Substitutions in a nanobody against a DUF433 protein

The target is a DUF433 domain-containing protein from Alphaproteobacteria.

Target sequence: MRTFDRITQKPGIMGGKACIRGMRVTAAMVVNQIGAGRDIDEVLADYPYLEREDVLQALQYAAWLAEGKDLALAEEA

Starting nanobody, numbered sequentially along the chain: QVQLQESGGGLVQPGGSLRLSCAASGFTFSDYSMSWVRQAPGEGREWVSTITDDDDRPYYADSVKGRFTIARDNVKNTLYLLMDSLKSDDTAVYYCARISLDDGKFEYWGQGTQVTVSS

Modelled complex:
Amino acid sequence: MRTFDRITQKPGIMGGKACIRGMRVTAAMVVNQIGAGRDIDEVLADYPYLEREDVLQALQYAAWLAEGKDLALAEEA
Amino acid sequence: QVQLQESGGGLVQPGGSLRLSCAASGFTFSDYSMSWVRQAPGEGREWVSTITDDDDRPYYADSVKGRFTIARDNVKNTLYLLMDSLKSDDTAVYYCARISLDDGKFEYWGQGTQVTVSS
């Protein structure tokens, strides 16, 4: 099983969404910044308490979800 | 209104120790993650440490790990930075900052306190 030691998820924190190291920044927020065309250094400028490895792991986490057990997107509706 | 006031800076010798304080008012202090950020002359701002609102978990920049300790006192509404084994590279103005509950960015800053480590 792949592990994501920089991804945390607790009820009541950001609506239970996956966050970076217990902080109020979701993995989705980080991934969306990259998807919008920002490079990692630009993301780290806005979130300087994050590390490059946090951004890379958030992307790996998103890729794992895209490949993983939730393959049928219609089931999430 | 939100106010953050840093204090405790000063001149210290290399290898010395210093404790910075940040007095917070105008908000429920325990609800917010808080950070220390520093700025050396002619440099950009450098993140130093963050303590989370949920479980007081500390995080540190690599340049300060093992030497600095972040702490908070939610009864006194005060954020602390305990600095040990100070080096000339630690010379900077140190700011405390409140992290937004909405987007995780720094939204309020203090006025800063000067730390000078003589070489």
């Amino acid at each position: 099983m792949r592990t994501f030691d920089r991804i945390t998820q607790k009820p009541g924190i950001m609506g239970g969404k996956a966050c970076i190291r217990g902080m109020r920044v979701t993995a989705a927020m980080v991934v969306n910044q990259i998807g919008a065309g920002r490079d990692i250094d630009e993301v780290l400028a806005d979130y300087p308490y994050l590390e490059r490895e946090d951004v890379l792991q958030a992307l790996q986490y998103a890729a794992w979800l895209a490949e993983g057990k939730d393959l049928a997107l219609a089931e999430e509706a | 209104q939100v106010q953050l006031q840093e204090s405790g800076g000063g001149l210290v010798q290399p290898g010395g120790s210093l404790r910075l304080s940040c007095a917070a008012s105008g908000f429920t202090f325990s609800d917010y993650s808080m950070s220390w950020v520093r700025q050396a002359p002619g440099e950009g701002r450098e993140w130093v440490s963050t303590i989370t609102d949920d479980d007081d978990r500390p995080y540190y920049a690599d340049s300060v790990k093992g030497r600095f300790t972040i702490a908070r006192d939610n009864v006194k509404n005060t954020l602390y930075l305990l600095m040990d084994s100070l080096k000339s590279d630690d010379t900077a103005v140190y700011y405390c900052a409140r992290i937004s509950l909405d987007d995780g960015k720094f939204e309020y800053w203090g006025q800063g306190t000067q730390v000078t480590v003589s070489s």

Every structure and effect described here is predicted, and none comes from measurement.

Q: Would a design changing Ile99 to Asp and Phe106 to Val, both in the binder's CDR3 loop, outcompete the starting nanobody?

A: No, it is predicted to lose badly. Originally, Ile99 rests against target Tyr49, and Phe106 against target Pro48 and Tyr49. The new design cannot be placed reliably on the target. Adding charge and removing an aromatic ring probably spoil this hydrophobic contact, though their effects cannot be separated. The starting nanobody remains the baseline, the design to beat.

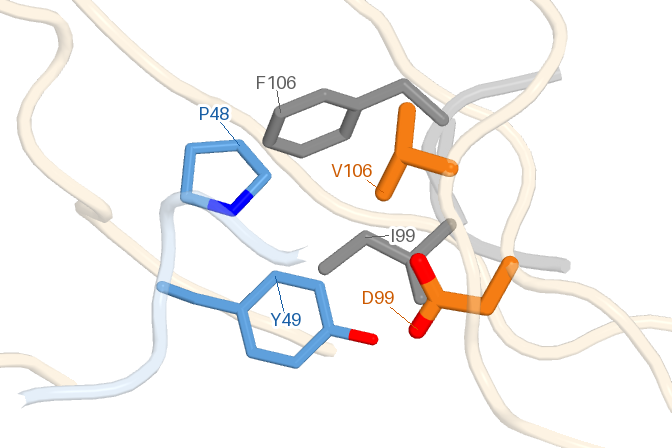
Ile99 to Asp and Phe106 to Val, with old side chains gray, new ones orange, and target Pro48 and Tyr49 blue. These views use one predicted model apiece and draw its polar contacts as dashes; the text follows the consensus of the predictions, so the two can differ.

Q: Tighter or looser binding after changing Lys105 to Leu in CDR3?

A: Tighter, by prediction. Lys105 lies against target Asp46 and Tyr47 and forms a salt bridge with Asp46. Leucine gives up the bridge but keeps both neighbours. Exposed salt bridges often contribute little because water competes for the charges, so nonpolar packing may be worth more here. Leu105 joins the baseline.

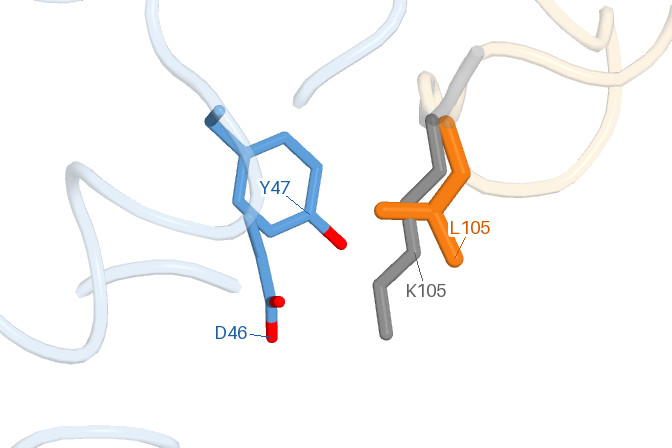
Lys105 to Leu, with target Asp46 and Tyr47.

Q: Would changing Asp103 to Leu in CDR3 strengthen the binder's grip?

A: No, it weakens the predicted grip. Either residue hydrogen bonds through its backbone to target Tyr47, so the contacts do not explain the loss. A small polar side chain may suit this part of the loop better. Asp103 stays.

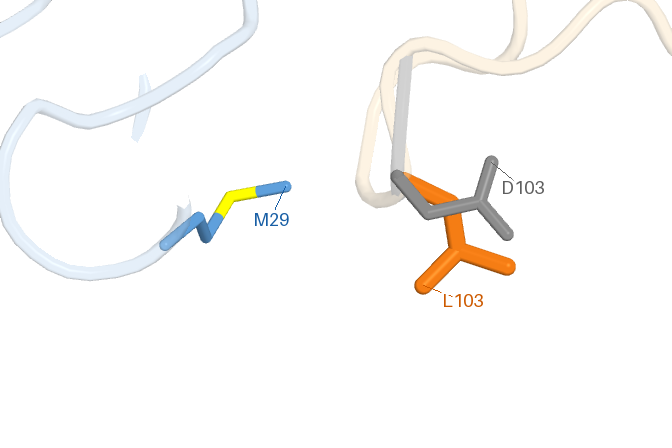
Asp103 to Leu, with target Met29.

Q: If Asp54 to Phe, in the binder's CDR2 loop, were the only difference from the baseline, would binding remain the same?

A: Yes, it is expected to stay about the same. Asp54 forms a salt bridge with target Lys10 and touches target Ile13, while phenylalanine leans on both. Binder Asp55 also loses its bridge to Lys10, and binder Asp53 gains packing against target Arg24. The new packing may offset the lost charge pairing. The baseline is unchanged.

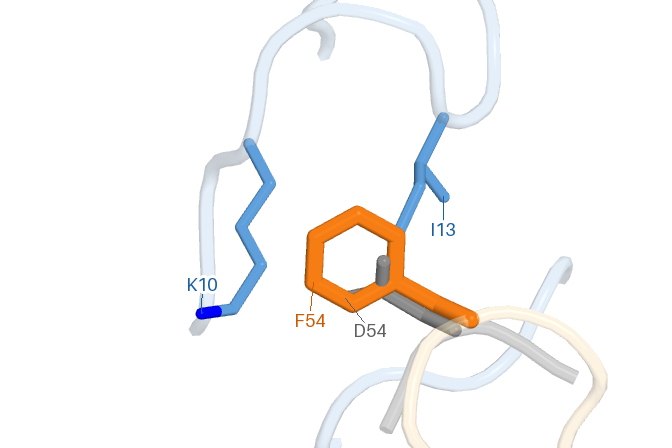
Asp54 to Phe, with target Lys10 and Ile13.

Q: I'm curious: does changing Leu105 to Trp in CDR3 leave the target more firmly bound?

A: No, far less firmly in the prediction. Leucine fits against target Asp46 and Tyr47, but with tryptophan no dependable binding arrangement emerges. Since leucine improves on lysine here, the likely problem is tryptophan's bulk. Leu105 stays.

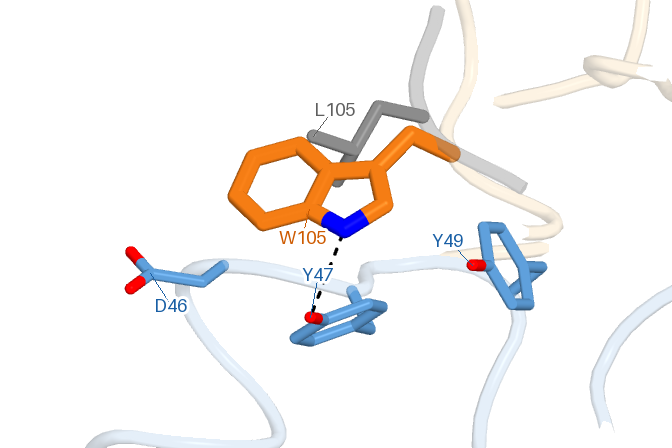
Leu105 to Trp, with target Asp46, Tyr47 and Tyr49.

Q: Is a design with Leu101 to Met and Asp103 to Asn, both in CDR3, a stronger binder?

A: Yes, it is predicted to be stronger. Leu101 sits against target Arg24, whereas methionine only grazes that residue and target Met14. Asn103 keeps the backbone hydrogen bond to target Tyr47, preserving aspartate's shape without its charge. These contacts offer no clear reason for the gain, and neither substitution can take the credit alone. Both enter the baseline.

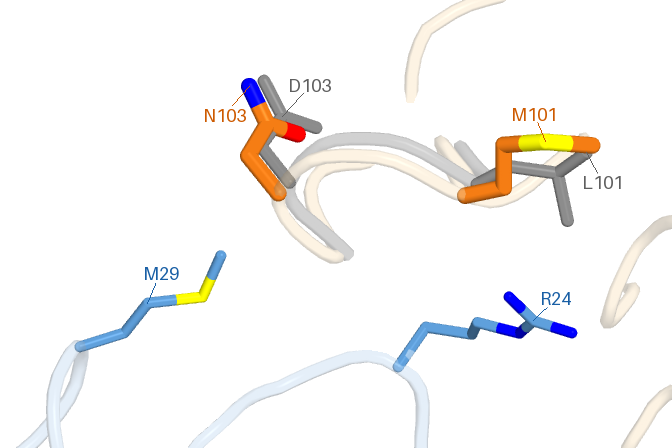
Leu101 to Met and Asp103 to Asn, with target Arg24 and Met29.

Q: Would a design with Asp102 to Leu in CDR3 outcompete the baseline?

A: No, it is expected to lose. Both side chains merely brush target Met14 and Met29, so leucine probably adds greasy surface with little to bury it against. Binder Asp55 also loses its salt bridge with target Lys10, although that need not be the cause. Asp102 stays.

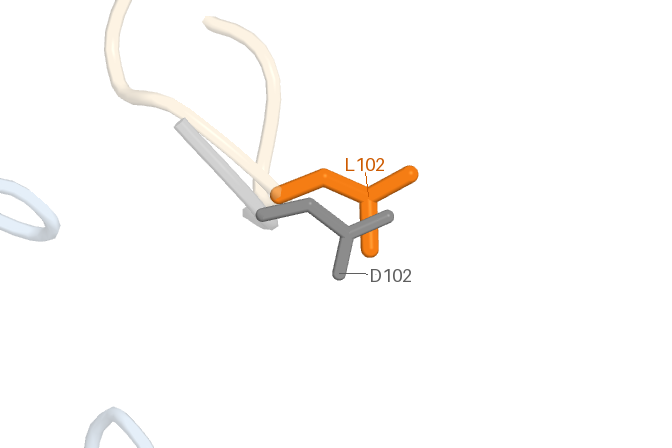
Asp102 to Leu, with no target residue near enough to be drawn.

Q: Tighter or looser binding after changing Thr52 to Leu in CDR2?

A: Tighter, as modelled. Threonine hardly reaches target Gly22 and Met23, while the longer leucine settles against both. An exposed glycine backbone and a methionine side chain plausibly suit a nonpolar partner. The gain comes despite losing the salt bridge between binder Asp55 and target Lys10, which suggests that bridge is dispensable. Leu52 is carried forward.

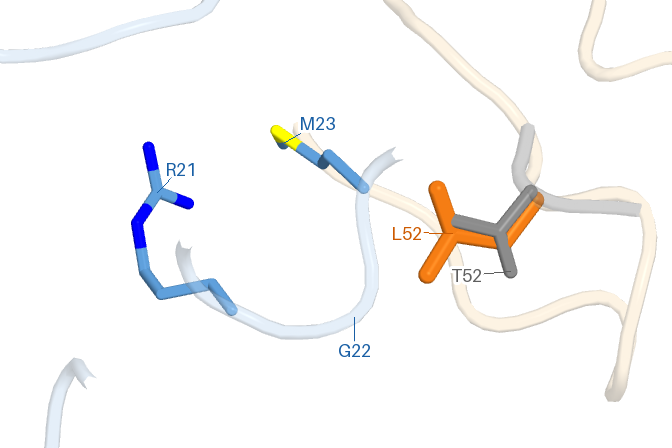
Thr52 to Leu, with target Arg21, Gly22 and Met23.

Q: Would changing Asn103 to Tyr in CDR3 strengthen the grip on the target?

A: No, the computed grip weakens. The backbone hydrogen bond from Asn103 to target Tyr47 gives way to glancing contacts with target Arg24, Met29 and Tyr47. Next door, binder Gly104 loses its hydrogen bond to the backbone of Arg24. The large ring may push the loop out of position. Asn103 stays.

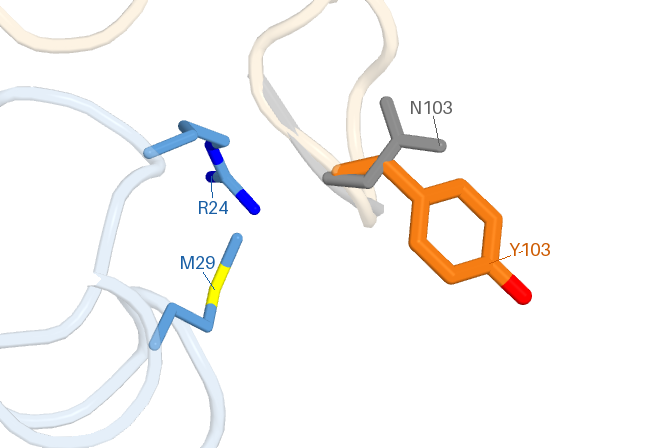
Asn103 to Tyr, with target Arg24 and Met29.

Q: If Asp53 to Gln in CDR2 and Asn103 to Met in CDR3 were the only differences from the baseline, would binding remain the same?

A: No, it is predicted to fall sharply. Asp53 forms a salt bridge with target Arg24, which neutral glutamine only rests against. Binder Asp54 switches its bridge from target Lys10 to Arg24. Met103 retains the backbone hydrogen bond to target Tyr47, but binder Gly104 loses its backbone bond to Arg24. Disturbed charge pairing, a shifted CDR3, or both could be responsible. Neither substitution is kept.

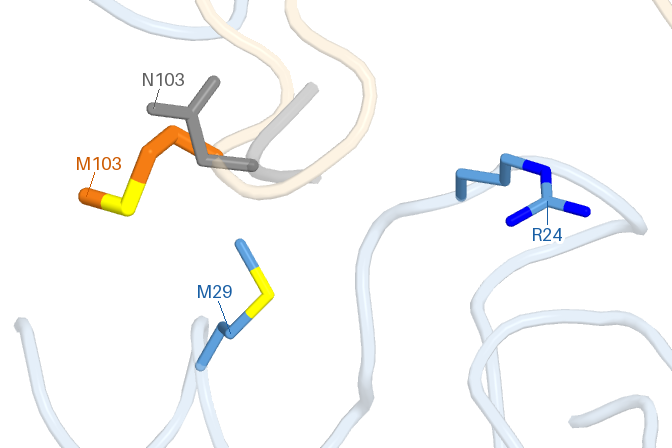
Asn103 to Met, with target Arg24 and Met29.

Q: I'd welcome your insight: does changing Gly104 to Tyr in CDR3 hold the target more firmly?

A: No, much less firmly, by prediction. The backbone of Gly104 hydrogen bonds to target Tyr49 and to the backbone of target Arg24. With tyrosine, the binder's position becomes uncertain. Having no side chain lets glycine approach very closely, and there is probably no room for a ring. Gly104 stays.

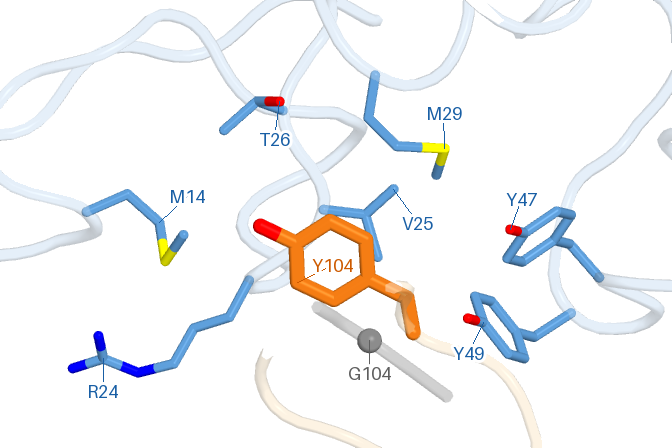
Gly104 to Tyr, with target residues including Arg24, Val25, Tyr47 and Tyr49.

Q: Is the design with Tyr59 to Asp in CDR2 a stronger binder?

A: No, it is predicted to be far weaker. Tyr59 lies across target Arg21 and Met23 and hydrogen bonds to the backbone of Arg21. Aspartate trades all of this for a salt bridge with Arg21. Matching the charge apparently cannot replace the ring's packing and hydrogen bond. The substitution is dropped.

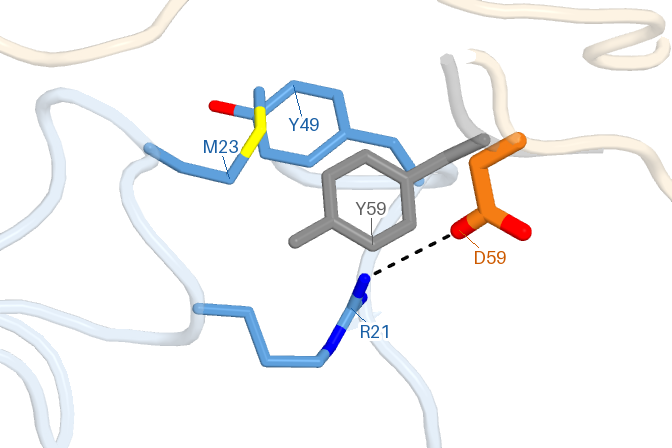
Tyr59 to Asp, with target Arg21, Met23 and Tyr49.

Q: Would a design changing that same Tyr59 to Met outcompete the baseline?

A: No, the prediction is that it would lose. Methionine preserves the packing against target Arg21 and Met23 but lacks the hydrogen bond. Binder Arg57 now bonds to the Arg21 backbone, and binder Asp53 gains packing against target Arg24, without making up the difference. The loss is smaller than with aspartate, suggesting that packing and hydrogen bonding both count. Tyr59 stays.

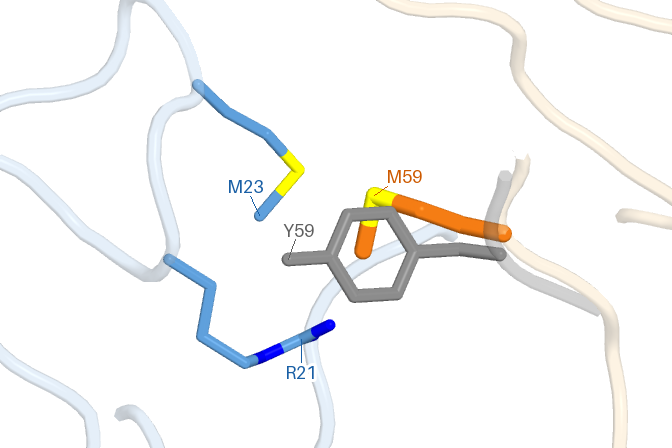
Tyr59 to Met, with target Arg21 and Met23.

Q: Tighter or looser binding after changing Ser100 to Asp in CDR3?

A: Much looser, as computed. Serine only skims target Arg24. Aspartate could in principle pair with that arginine, yet the design yields no trustworthy complex. So faint an original contact does not explain the loss; perhaps the loop's shape needs a small, uncharged residue here. Ser100 stays.

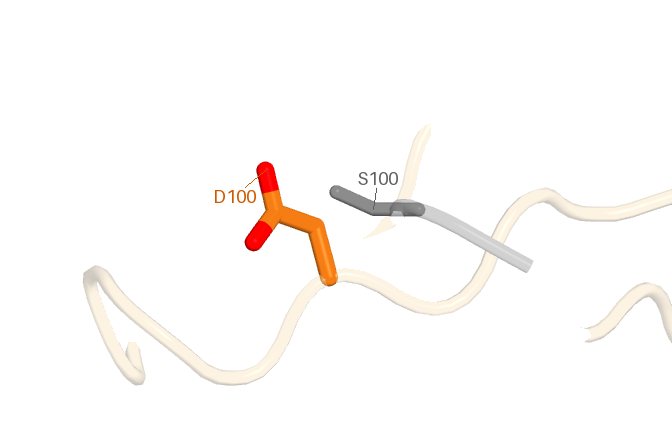
Ser100 to Asp, with no target residue close enough to appear.

Q: Would changing Asn103 to Gln and Phe106 to Tyr, both in CDR3, strengthen the grip?

A: No, the predicted grip weakens greatly. Gln103 loses asparagine's backbone hydrogen bond to target Tyr47 and makes only light contact with target Arg24, Met29 and Tyr47. Tyr106 covers target Pro48 and Tyr49 as phenylalanine does. The visible change is at position 103, but the added hydroxyl at 106 could also carry a cost. Both substitutions are chemically modest, and neither is kept.

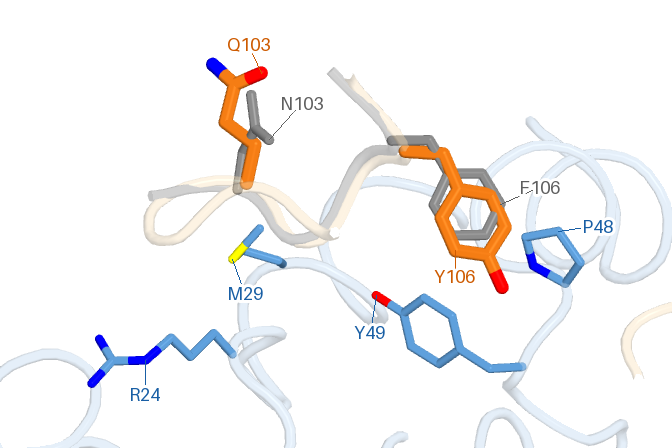
Asn103 to Gln and Phe106 to Tyr, with target Arg24, Met29, Pro48 and Tyr49.

Q: If Met101 to Tyr and Gly104 to Tyr in CDR3 were the only differences from the baseline, would binding remain the same?

A: No, it is expected to drop steeply. In the baseline, Met101 brushes target Met14 and Arg24, while Gly104 hydrogen bonds to target Arg24 and Tyr49. The new design has no convincing placement. Gly104 to Tyr alone does similar damage, so this says little about tyrosine at 101. The baseline stands.

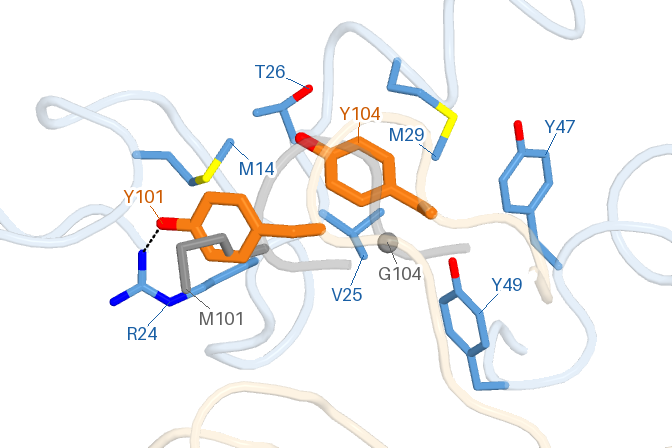
Met101 to Tyr and Gly104 to Tyr, with target residues including Met14, Arg24, Tyr47 and Tyr49.

Q: I wonder, do Leu52 to Ile in CDR2 and Asn103 to Tyr in CDR3 leave the target more firmly bound?

A: No, less firmly, as modelled. Isoleucine keeps leucine's contact with target Gly22 but no longer presses against target Met23. Tyr103 again loses the backbone hydrogen bond to target Tyr47, and binder Gly104 its bond to target Arg24. Since Asn103 to Tyr is unfavorable alone, isoleucine's share is unclear. Neither is kept.

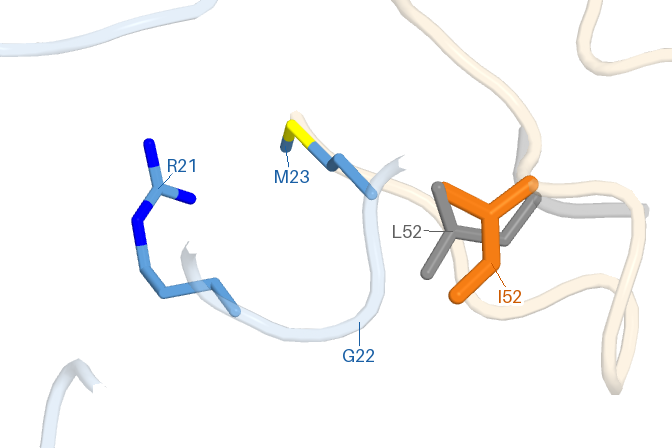
Leu52 to Ile, with target Arg21, Gly22 and Met23.

Q: Is the design with Met101 to Gln in CDR3 a stronger binder?

A: No, it is predicted to bind about as well. Methionine lightly touches target Met14 and Arg24, whereas glutamine lies more fully against Arg24. The position seems to accept a flexible side chain of this size, whether polar or nonpolar. Met101 stays.

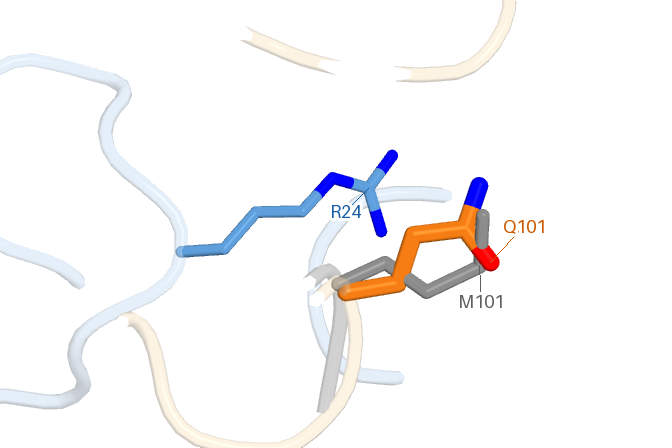
Met101 to Gln, with target Arg24.

The best design overall carries Thr52 to Leu, Leu101 to Met, Asp103 to Asn and Lys105 to Leu. It is predicted to bind far better than the starting nanobody, and its interface is modelled with confidence.

Final sequence: QVQLQESGGGLVQPGGSLRLSCAASGFTFSDYSMSWVRQAPGEGREWVSTILDDDDRPYYADSVKGRFTIARDNVKNTLYLLMDSLKSDDTAVYYCARISMDNGLFEYWGQGTQVTVSS

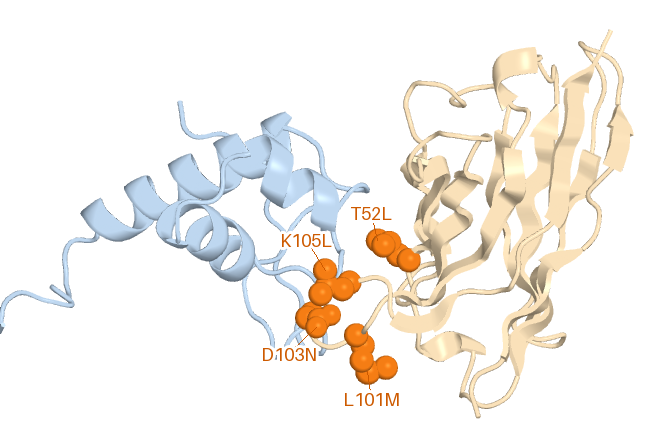
The whole final complex, with the target pale blue, the binder pale orange, and side chains that differ from the start as orange spheres.

So what does this target want from a binder? The predictions favor hydrophobic side chains along the target's stretch from Asp46 to Tyr49, supplied by binder Ile99, Leu105 and Phe106, together with the untested framework residue Trp47. They also favor a CDR3 that can bring its backbone close enough to hydrogen bond with target Arg24, Tyr47 and Tyr49, with glycine at 104 and a small polar residue such as asparagine at 103.

In CDR2, the predictions favor leucine at 52 and tyrosine at 59 against the target's loop from Arg21 to Met23. Binder Asp53 and Asp54 pair with target Arg24 and Lys10 respectively, although position 54 also accepts phenylalanine.

The predictions argue against large rings at binder positions 103, 104 and 105, leucine at 102 or 103, and aspartate at 59 or 100, even with a target arginine nearby. Substitutions at 53, 99 and 106 appear only in pairs that fare poorly, so keeping the original residues there is the cautious choice.